The target is the quinol monooxygenase YgiN from Actinomycetes, or possibly one domain of it, and the binder is a nanobody.

Target sequence: MPEVNVVAVIKAREGKGDELATALTGLANATHGEGGCIHYSLHRGLQDADTFVTVEKWGSQQDLEGHMAAPHMQAAISQFQSLLAGAPTIIPLGAISLDDAEKGIF

Starting nanobody: QVQLQESGGGLVQPGGSLRLSCAASGFTIRLFVMGWFRQAPGKEREFVAASNPSDGSTNYADSVKGRFTISTDNAKNTVYLQMNSLNSGDTAVYYCAASFFRIEGFLDEAFVSYWGQGTQVTVSS

In silico complex, binder last:
């Protein structure tokens, strides 16, 4: 099974950006413990501090599906409902091969 | 405690109509992609319809387009599936589904966060 990259876009409700940052940090730290998680980084918008983006790499589609079903993800869904402006957008991605293996891969 | 509770299933004649309801508790449907799947005997569960709360868009399986309409009532925290022009191919257990994640307008079974228990729809003459 090929690796799966993911970009997720998460938007906080007005006034909830700092709380969401804390909650997303906790989720990211728990996510790093998953065996299928190759990369998971969390970013906050420079011009819109209520926007957050994760950049992710999973060992397989099955690993991504396991992450979505994980107990810490289920707990986070409950925690996040008061913090989010809407449903996070998840964009699963396949990598396109590039010549520079260092600059073309995360 | 999260719960999705379907109702409105039953026996109906070909060409008839049914309206399924799915009442949600423990979460607000506004923050989820809400939808319906169905499973006929001996077949895999298949997508039927989804409602995307962030842009109000809907998506339907080809087999039900023009006959089924998904809708939501945020005040009642309830999702509906209006099913018209029913035929024998629509006989199945229908499941309400909620996905916290939005994936390109589809409701992907692999990413469903909460499932209902299902309601039987039987179309027979």
């Amino acid at each position: 099974m090929p690796e799966v990259n993911v970009v997720a876009v998460i938007k906080a409700r007005e006034g909830k950006g700092d709380e969401l940052a804390t909650a997303l940090t906790g989720l990211a730290n728990a996510t790093h413990g998953e065996g299928g998680c190759i990369h998971y980084s969390l970013h906050r918008g420079l011009q819109d501090a209520d926007t957050f983006v994760t950049v992710e790499k999973w060992g397989s589609q099955q690993d991504l599906e396991g992450h979505m079903a994980a107990p810490h993800m289920q707990a986070a869904i409950s925690q996040f409902q008061s913090l989010l402006a809407g449903a996070p957008t998840i964009i699963p991605l396949g990598a396109i091969s590039l010549d520079d293996a260092e600059k073309g891969i995360f | 405690q999260v719960q999705l509770q379907e109702s409105g299933g039953g026996l109906v004649q070909p060409g008839g109509s049914l309206r399924l309801s799915c009442a949600a508790s423990g979460f607000t449907i506004r923050l989820f992609v809400m939808g319906w799947f169905r499973q006929a005997p001996g077949k895999e569960r298949e997508f039927v319809a989804a409602s995307n709360p962030s842009d109000g868009s809907t998506n339907y399986a080809d087999s039900v387009k023009g006959r089924f309409t998904i809708s939501t009532d945020n005040a009642k925290n309830t999702v509906y599936l209006q099913m018209n022009s029913l035929n024998s191919g629509d006989t199945a257990v229908y499941y309400c589904a909620a996905s916290f994640f939005r994936i390109e307008g589809f409701l992907d079974e692999a990413f469903v966060s909460y499932w209902g228990q299902g309601t039987q729809v039987t179309v027979s003459s």

The site spans helical target residues from Q61 to Q81, a loop from L84 to P88, a strand carrying I90 and P92, and the loop residue R13. The nanobody meets it through CDR1 and CDR3. Numbering runs sequentially along each chain and follows no antibody scheme. All structures and outcomes here are predictions from a structural model, unverified by experiment.

Each variant is built on and compared with the reference, the best design so far. Substitutions are always in the nanobody.

## Variant 1

What does R to D at position 102, in CDR3, do?

Prediction: It is deleterious, and the starting design remains the reference. Binder R102 pairs its backbone with target P88 and I90; with D, no reliable binding arrangement emerges. Backbone bonds alone do not explain this, but the charge reversal may disturb the loop.

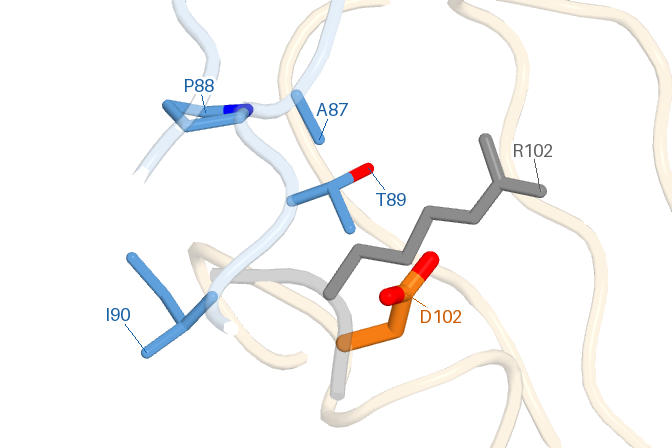
R to D at position 102 near target P88 and I90, with the old side chain gray, the new one orange and target residues blue. Throughout, dashed lines are the polar contacts of just the one model drawn; a bond that most other predictions lack is treated as absent in the text.

## Variant 2

What follows from L to T at position 31, in CDR1?

Prediction: The substitution is neutral and is not kept. Binder L31 rests against target Q81 and G86, whereas T hydrogen-bonds to Q81 and contacts L84 and G86. Binder R30 also gains bonds to the target backbone. The polar gains may only offset the smaller hydrophobic surface.

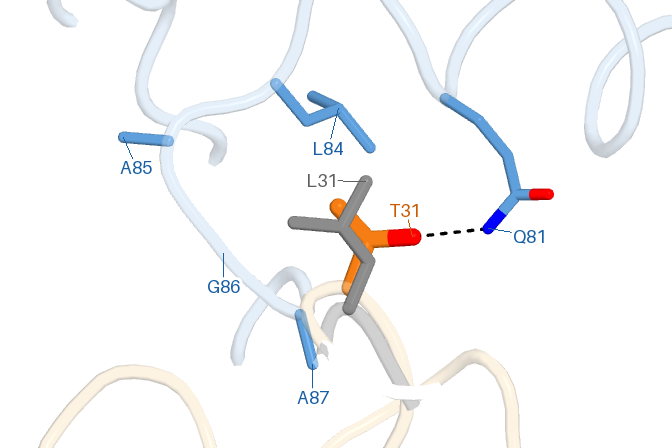
L to T at position 31, with target Q81, L84 and G86.

## Variant 3

How does F to Y at position 111, in CDR3, fare?

Prediction: The modelled interface improves, making this the new reference. The ring keeps its contacts with target L64 and M68, adds P92, and now hydrogen-bonds to Q61. Tyrosine plausibly suits a hydrophobic patch with a polar partner at its rim.

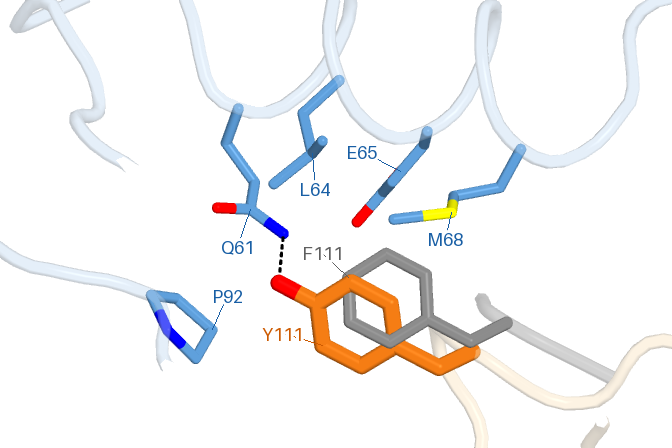
F to Y at position 111, with target Q61, L64, M68 and P92.

## Variant 4

What about L to I at position 31?

Prediction: A gain, and I is carried forward. Both isomers contact target Q81, L84 and G86 in this background, but binder R30 now bonds to the backbone of target L84. Isoleucine may fit or position CDR1 better. Branching near the backbone seems insufficient by itself, since T shares that feature.

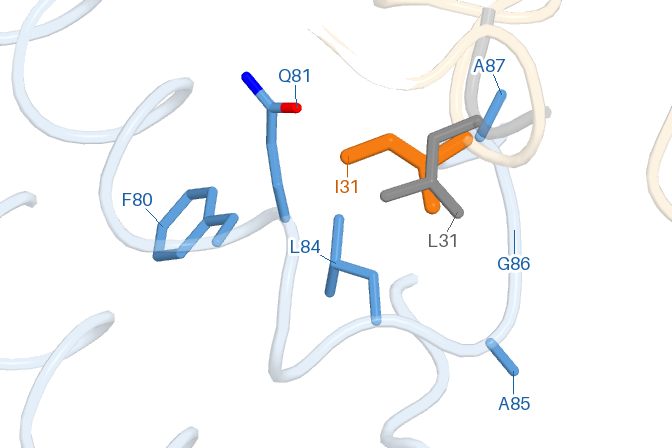
L to I at position 31, with target Q81, L84 and G86.

## Variant 5

What happens with I to L at position 31, M to I at position 34 (CDR1) and Y to F at position 111?

Prediction: The complex is strongly destabilized, so the reference stays. Binder position 31 loses target L84 and G86, position 111 loses Q61 and I90, and binder R30 loses two bonds to the target backbone. Position 34 makes no stable contact either way. Undoing two earlier gains probably contributes, though the effects cannot be separated.

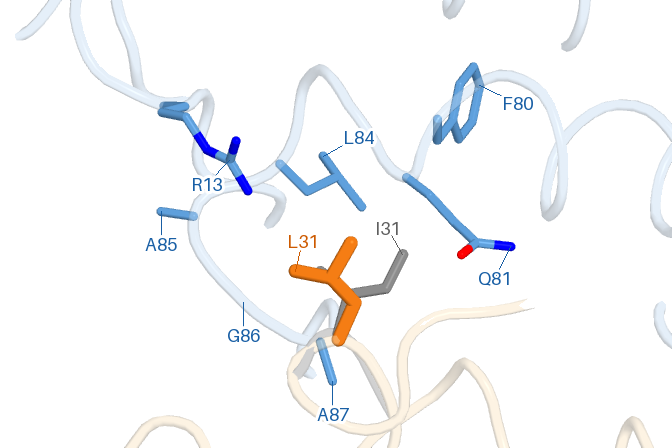
I to L at position 31, with target Q81, L84 and G86.

## Variant 6

What is the effect of Y to L at position 114, in CDR3?

Prediction: A loss, and Y stays. Binder Y114 only grazes target Q74 and I77, and L grazes just Q74. Contacts also shift elsewhere: binder V2 reaches target Q74, while binder R30 loses its bonds to the backbone of target Q81 and L84. This peripheral residue may influence how the nanobody sits.

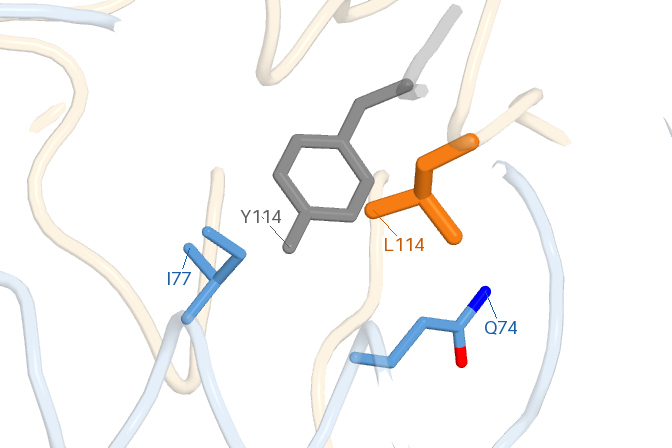
Y to L at position 114, with target Q74 and I77.

## Variant 7

How do R to Y at position 30 (CDR1), S to K at position 54 (CDR2) and Y to N at position 114 fare together?

Prediction: They are strongly deleterious and are dropped. In the reference, binder R30 bonds to the backbone of target Q81, L84 and A85, while binder S54 and Y114 skim the site's edges. The variant has no dependable modelled placement, and no single substitution can be blamed.

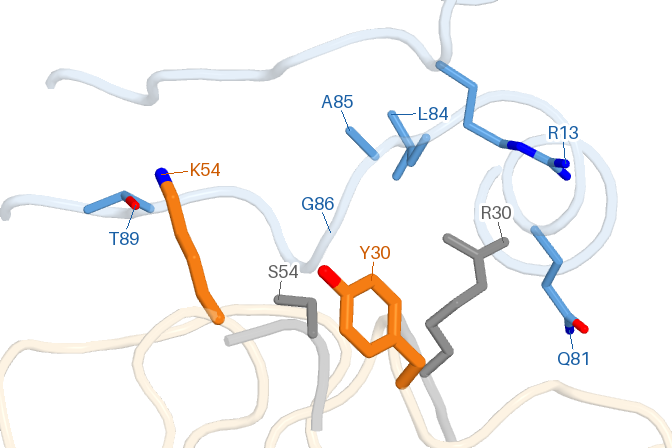
R to Y at position 30 and S to K at position 54, with target R13, Q81, L84 and A85.

## Variant 8

What does Y to W at position 114 bring?

Prediction: The modelled interface deteriorates, leaving the reference unchanged. Like Y, W only brushes target Q74 and I77, so the contacts do not explain the loss. Aromatic character alone appears not to be enough here.

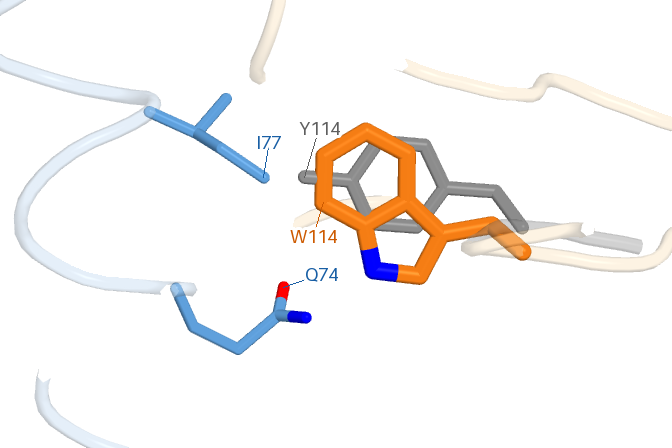
Y to W at position 114, with target Q74 and I77.

## Variant 9

What comes of I to T at position 103, in CDR3?

Prediction: It is beneficial and joins the reference. Both side chains lie against target I90, so the contacts offer no clear reason. A smaller, more polar residue may suit a position that is perhaps partly exposed to water.

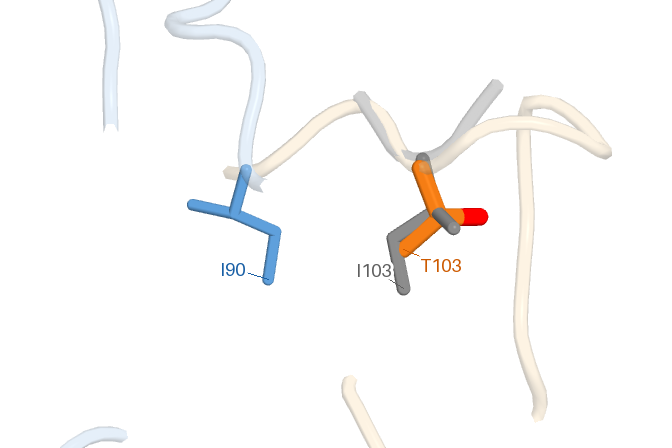
I to T at position 103, with target I90.

## Variant 10

How does the complex respond to F to H at position 100, in CDR3?

Prediction: With a large loss, so F stays. Binder F100 nestles among target I77, F80, L84 and P88, and H retains only I77. The smaller, polar ring is probably a poor match for this hydrophobic cluster.

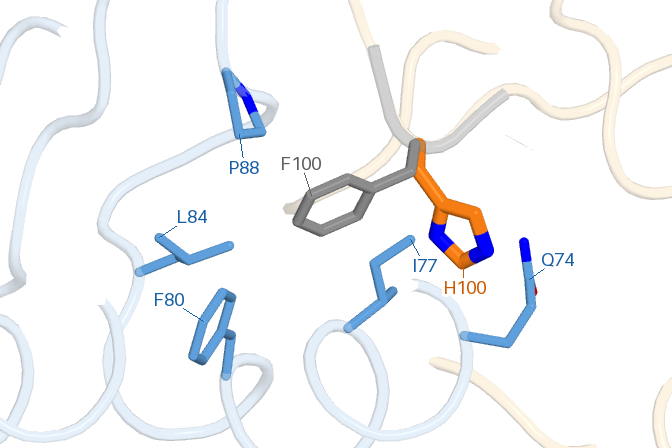
F to H at position 100, with target I77, F80, L84 and P88.

## Variant 11

What results from R to F at position 30, M to V at position 34 and N to L at position 52 (CDR2)?

Prediction: Together they stabilize the complex, and all three are carried forward. Binder F30 lies against target R13, as R30 does, but without placing two positive charges together. The bonds from position 30 to the target backbone disappear, as do contacts from binder T103 and Y111 to target I90. Position 34 still has no stable contact, and position 52 still only grazes target A87. Relief of repulsion is a plausible reason, but no substitution is tested alone.

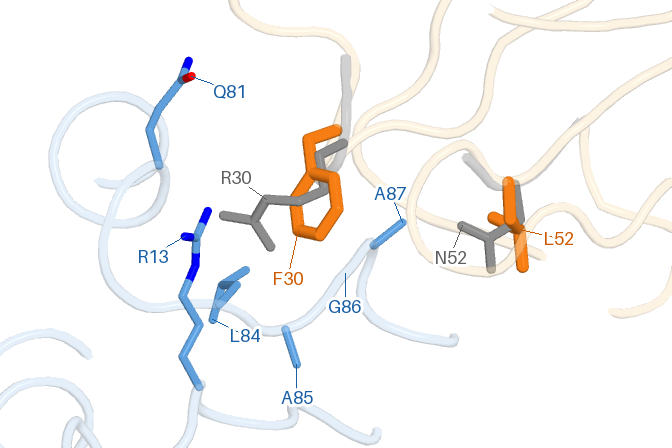
R to F at position 30 and N to L at position 52, with target R13, A85 and A87.

## Variant 12

Where does Y to P at position 111 lead?

Prediction: To a loss, and the reference holds. Proline keeps target M68 but gives up L64, P92 and the hydrogen bond to Q61. It likely lacks the reach to span this patch, and it has no hydroxyl.

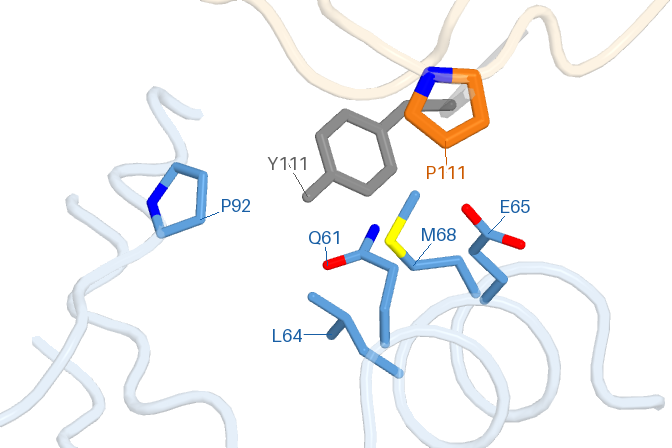
Y to P at position 111, with target Q61, L64, M68 and P92.

## Variant 13

What do F to K at position 30, F to R at position 100 and E to T at position 104 (CDR3) do?

Prediction: The modelled interface deteriorates sharply, and none is kept. Binder K30 leaves target R13. Binder R100 hydrogen-bonds to target Q74 and keeps I77, but abandons F80, L84 and P88. Position 104 makes no stable contact, and binder I31, F32 and Y111 each lose a hydrophobic partner. Charge at position 100 is a suspect, given the result with H, but is not isolated.

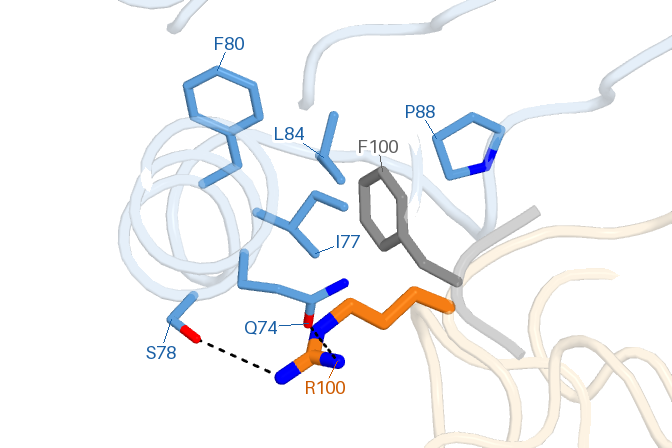
F to R at position 100, with target Q74, I77, F80, L84 and P88.

## Variant 14

What is the outcome of I to G at position 31, A to H at position 110 (CDR3) and Y to T at position 111?

Prediction: A large loss, with no change of reference. Binder G31 gives up the packing against target F80, Q81 and L84, and binder T111 keeps only target M68. Binder H110, like A, makes only glancing contact. Shrinking two anchoring side chains probably matters, though their shares are unknown.

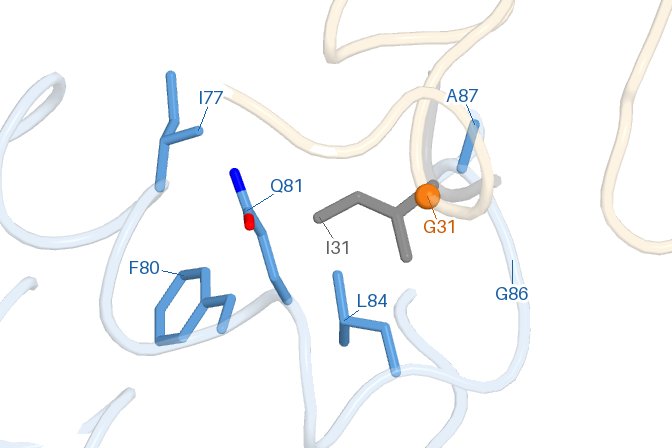
I to G at position 31, with target F80, Q81 and L84.

## Variant 15

How does F to L at position 100 compare?

Prediction: It is neutral, and F is retained. Leucine still contacts target I77, F80 and P88, missing only L84. Set beside H, this suggests that hydrophobic bulk matters more here than a ring.

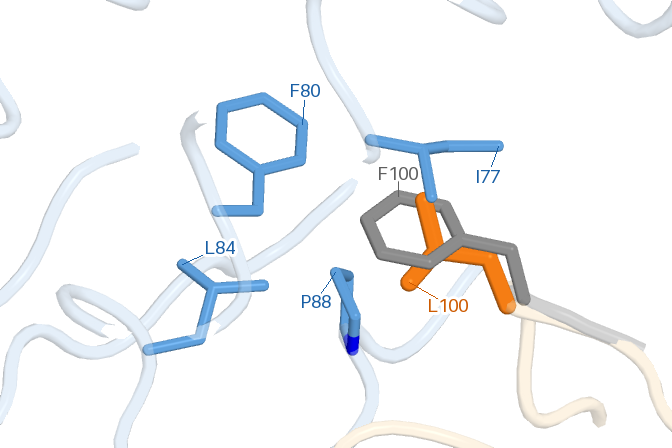
F to L at position 100, with target I77, F80, L84 and P88.

## Variant 16

What happens with V to I at position 112, in CDR3?

Prediction: Essentially no change, so V stays. Neither side chain makes lasting contact with the target, which probably explains why the extra carbon matters little.

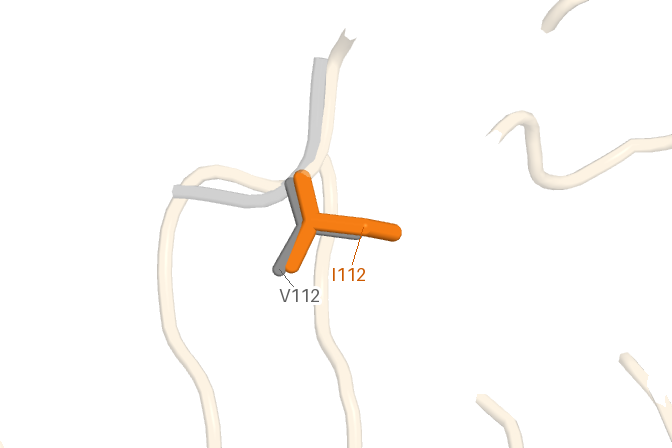
V to I at position 112, with no target residue near enough to draw.

## Variant 17

What follows from F to P at position 32, in CDR1?

Prediction: It strongly destabilizes the complex and is discarded. Binder F32 rests on target I77, whereas the variant yields no trustworthy bound arrangement. Proline removes the aromatic ring and restricts the backbone, and either could unsettle CDR1.

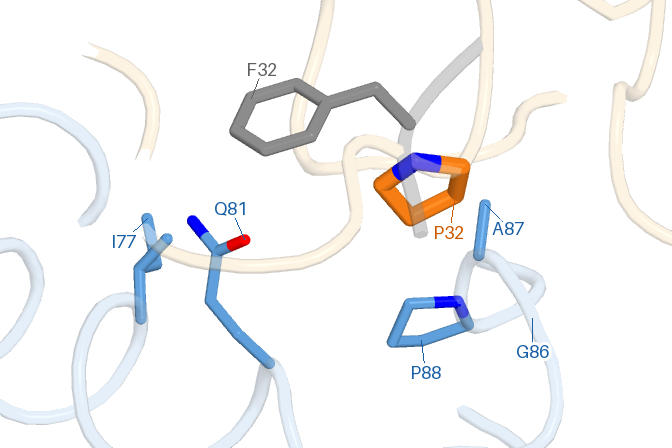
F to P at position 32, with the variant overlaid on the reference's pose near target I77 and Q81.

## Variant 18

What does F to M at position 101, in CDR3, do?

Prediction: It is deleterious, so F remains. Methionine keeps target M68 and I90 but trades M73 for P88. A flexible chain may fill this hydrophobic space less well than a flat, rigid ring.

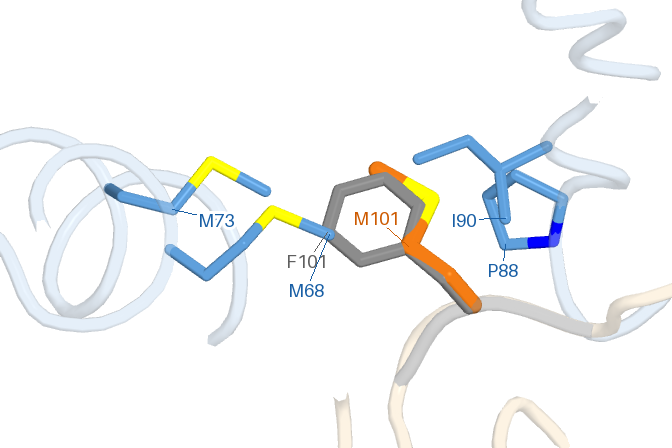
F to M at position 101, with target M68, M73, P88 and I90.

## Variant 19

How does S to R at position 54 fare?

Prediction: A large loss, and S is kept. Binder S54 skims target A85 and G86, while R presses on A85 and hydrogen-bonds to its backbone. However, binder F30 loses target R13 and binder I31 loses target F80. The long, positive side chain may displace CDR1, costing more than its new bond provides.

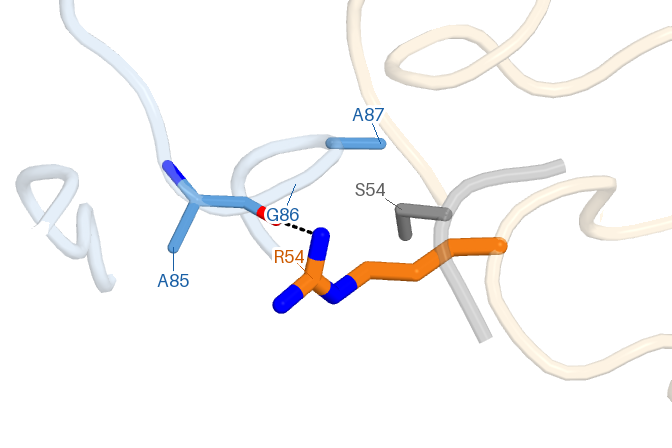
S to R at position 54, with target A85 and G86.

## What the target wants

The best design is variant 11, predicted to be far better than the start. It carries F30, I31, V34, L52, T103 and Y111.

Final nanobody: QVQLQESGGGLVQPGGSLRLSCAASGFTIFIFVVGWFRQAPGKEREFVAASLPSDGSTNYADSVKGRFTISTDNAKNTVYLQMNSLNSGDTAVYYCAASFFRTEGFLDEAYVSYWGQGTQVTVSS

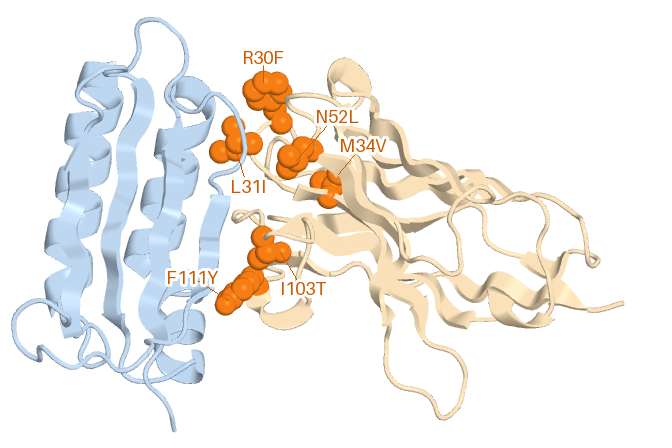
The whole final complex, with the target pale blue, the binder pale orange and side chains that differ from the start as orange spheres.

The predictions favor a hydrophobic centre. Binder position 100 needs a bulky nonpolar residue, F or L, against target I77, F80 and P88. F is preferred to M at position 101, against target M68, M73 and I90. Y at position 111 covers target L64, M68 and P92 while bonding to Q61. R is preferred to D at position 102, whose backbone pairs with target P88 and I90, and T to I at position 103.

In CDR1, the predictions favor I31 against target F80, Q81 and L84, and F32 against target I77. Binder F30 beside target R13 is supported only as part of a combined change. At the rim, binder T28 hydrogen-bonds to target Q81, and binder Y114, preferred to L or W, bonds to target Q74 in the final model.

The predictions argue against polar residues at position 100, proline at 32 or 111, and a long positive side chain at 54. A new hydrogen bond is not expected to help when it comes at the cost of hydrophobic packing.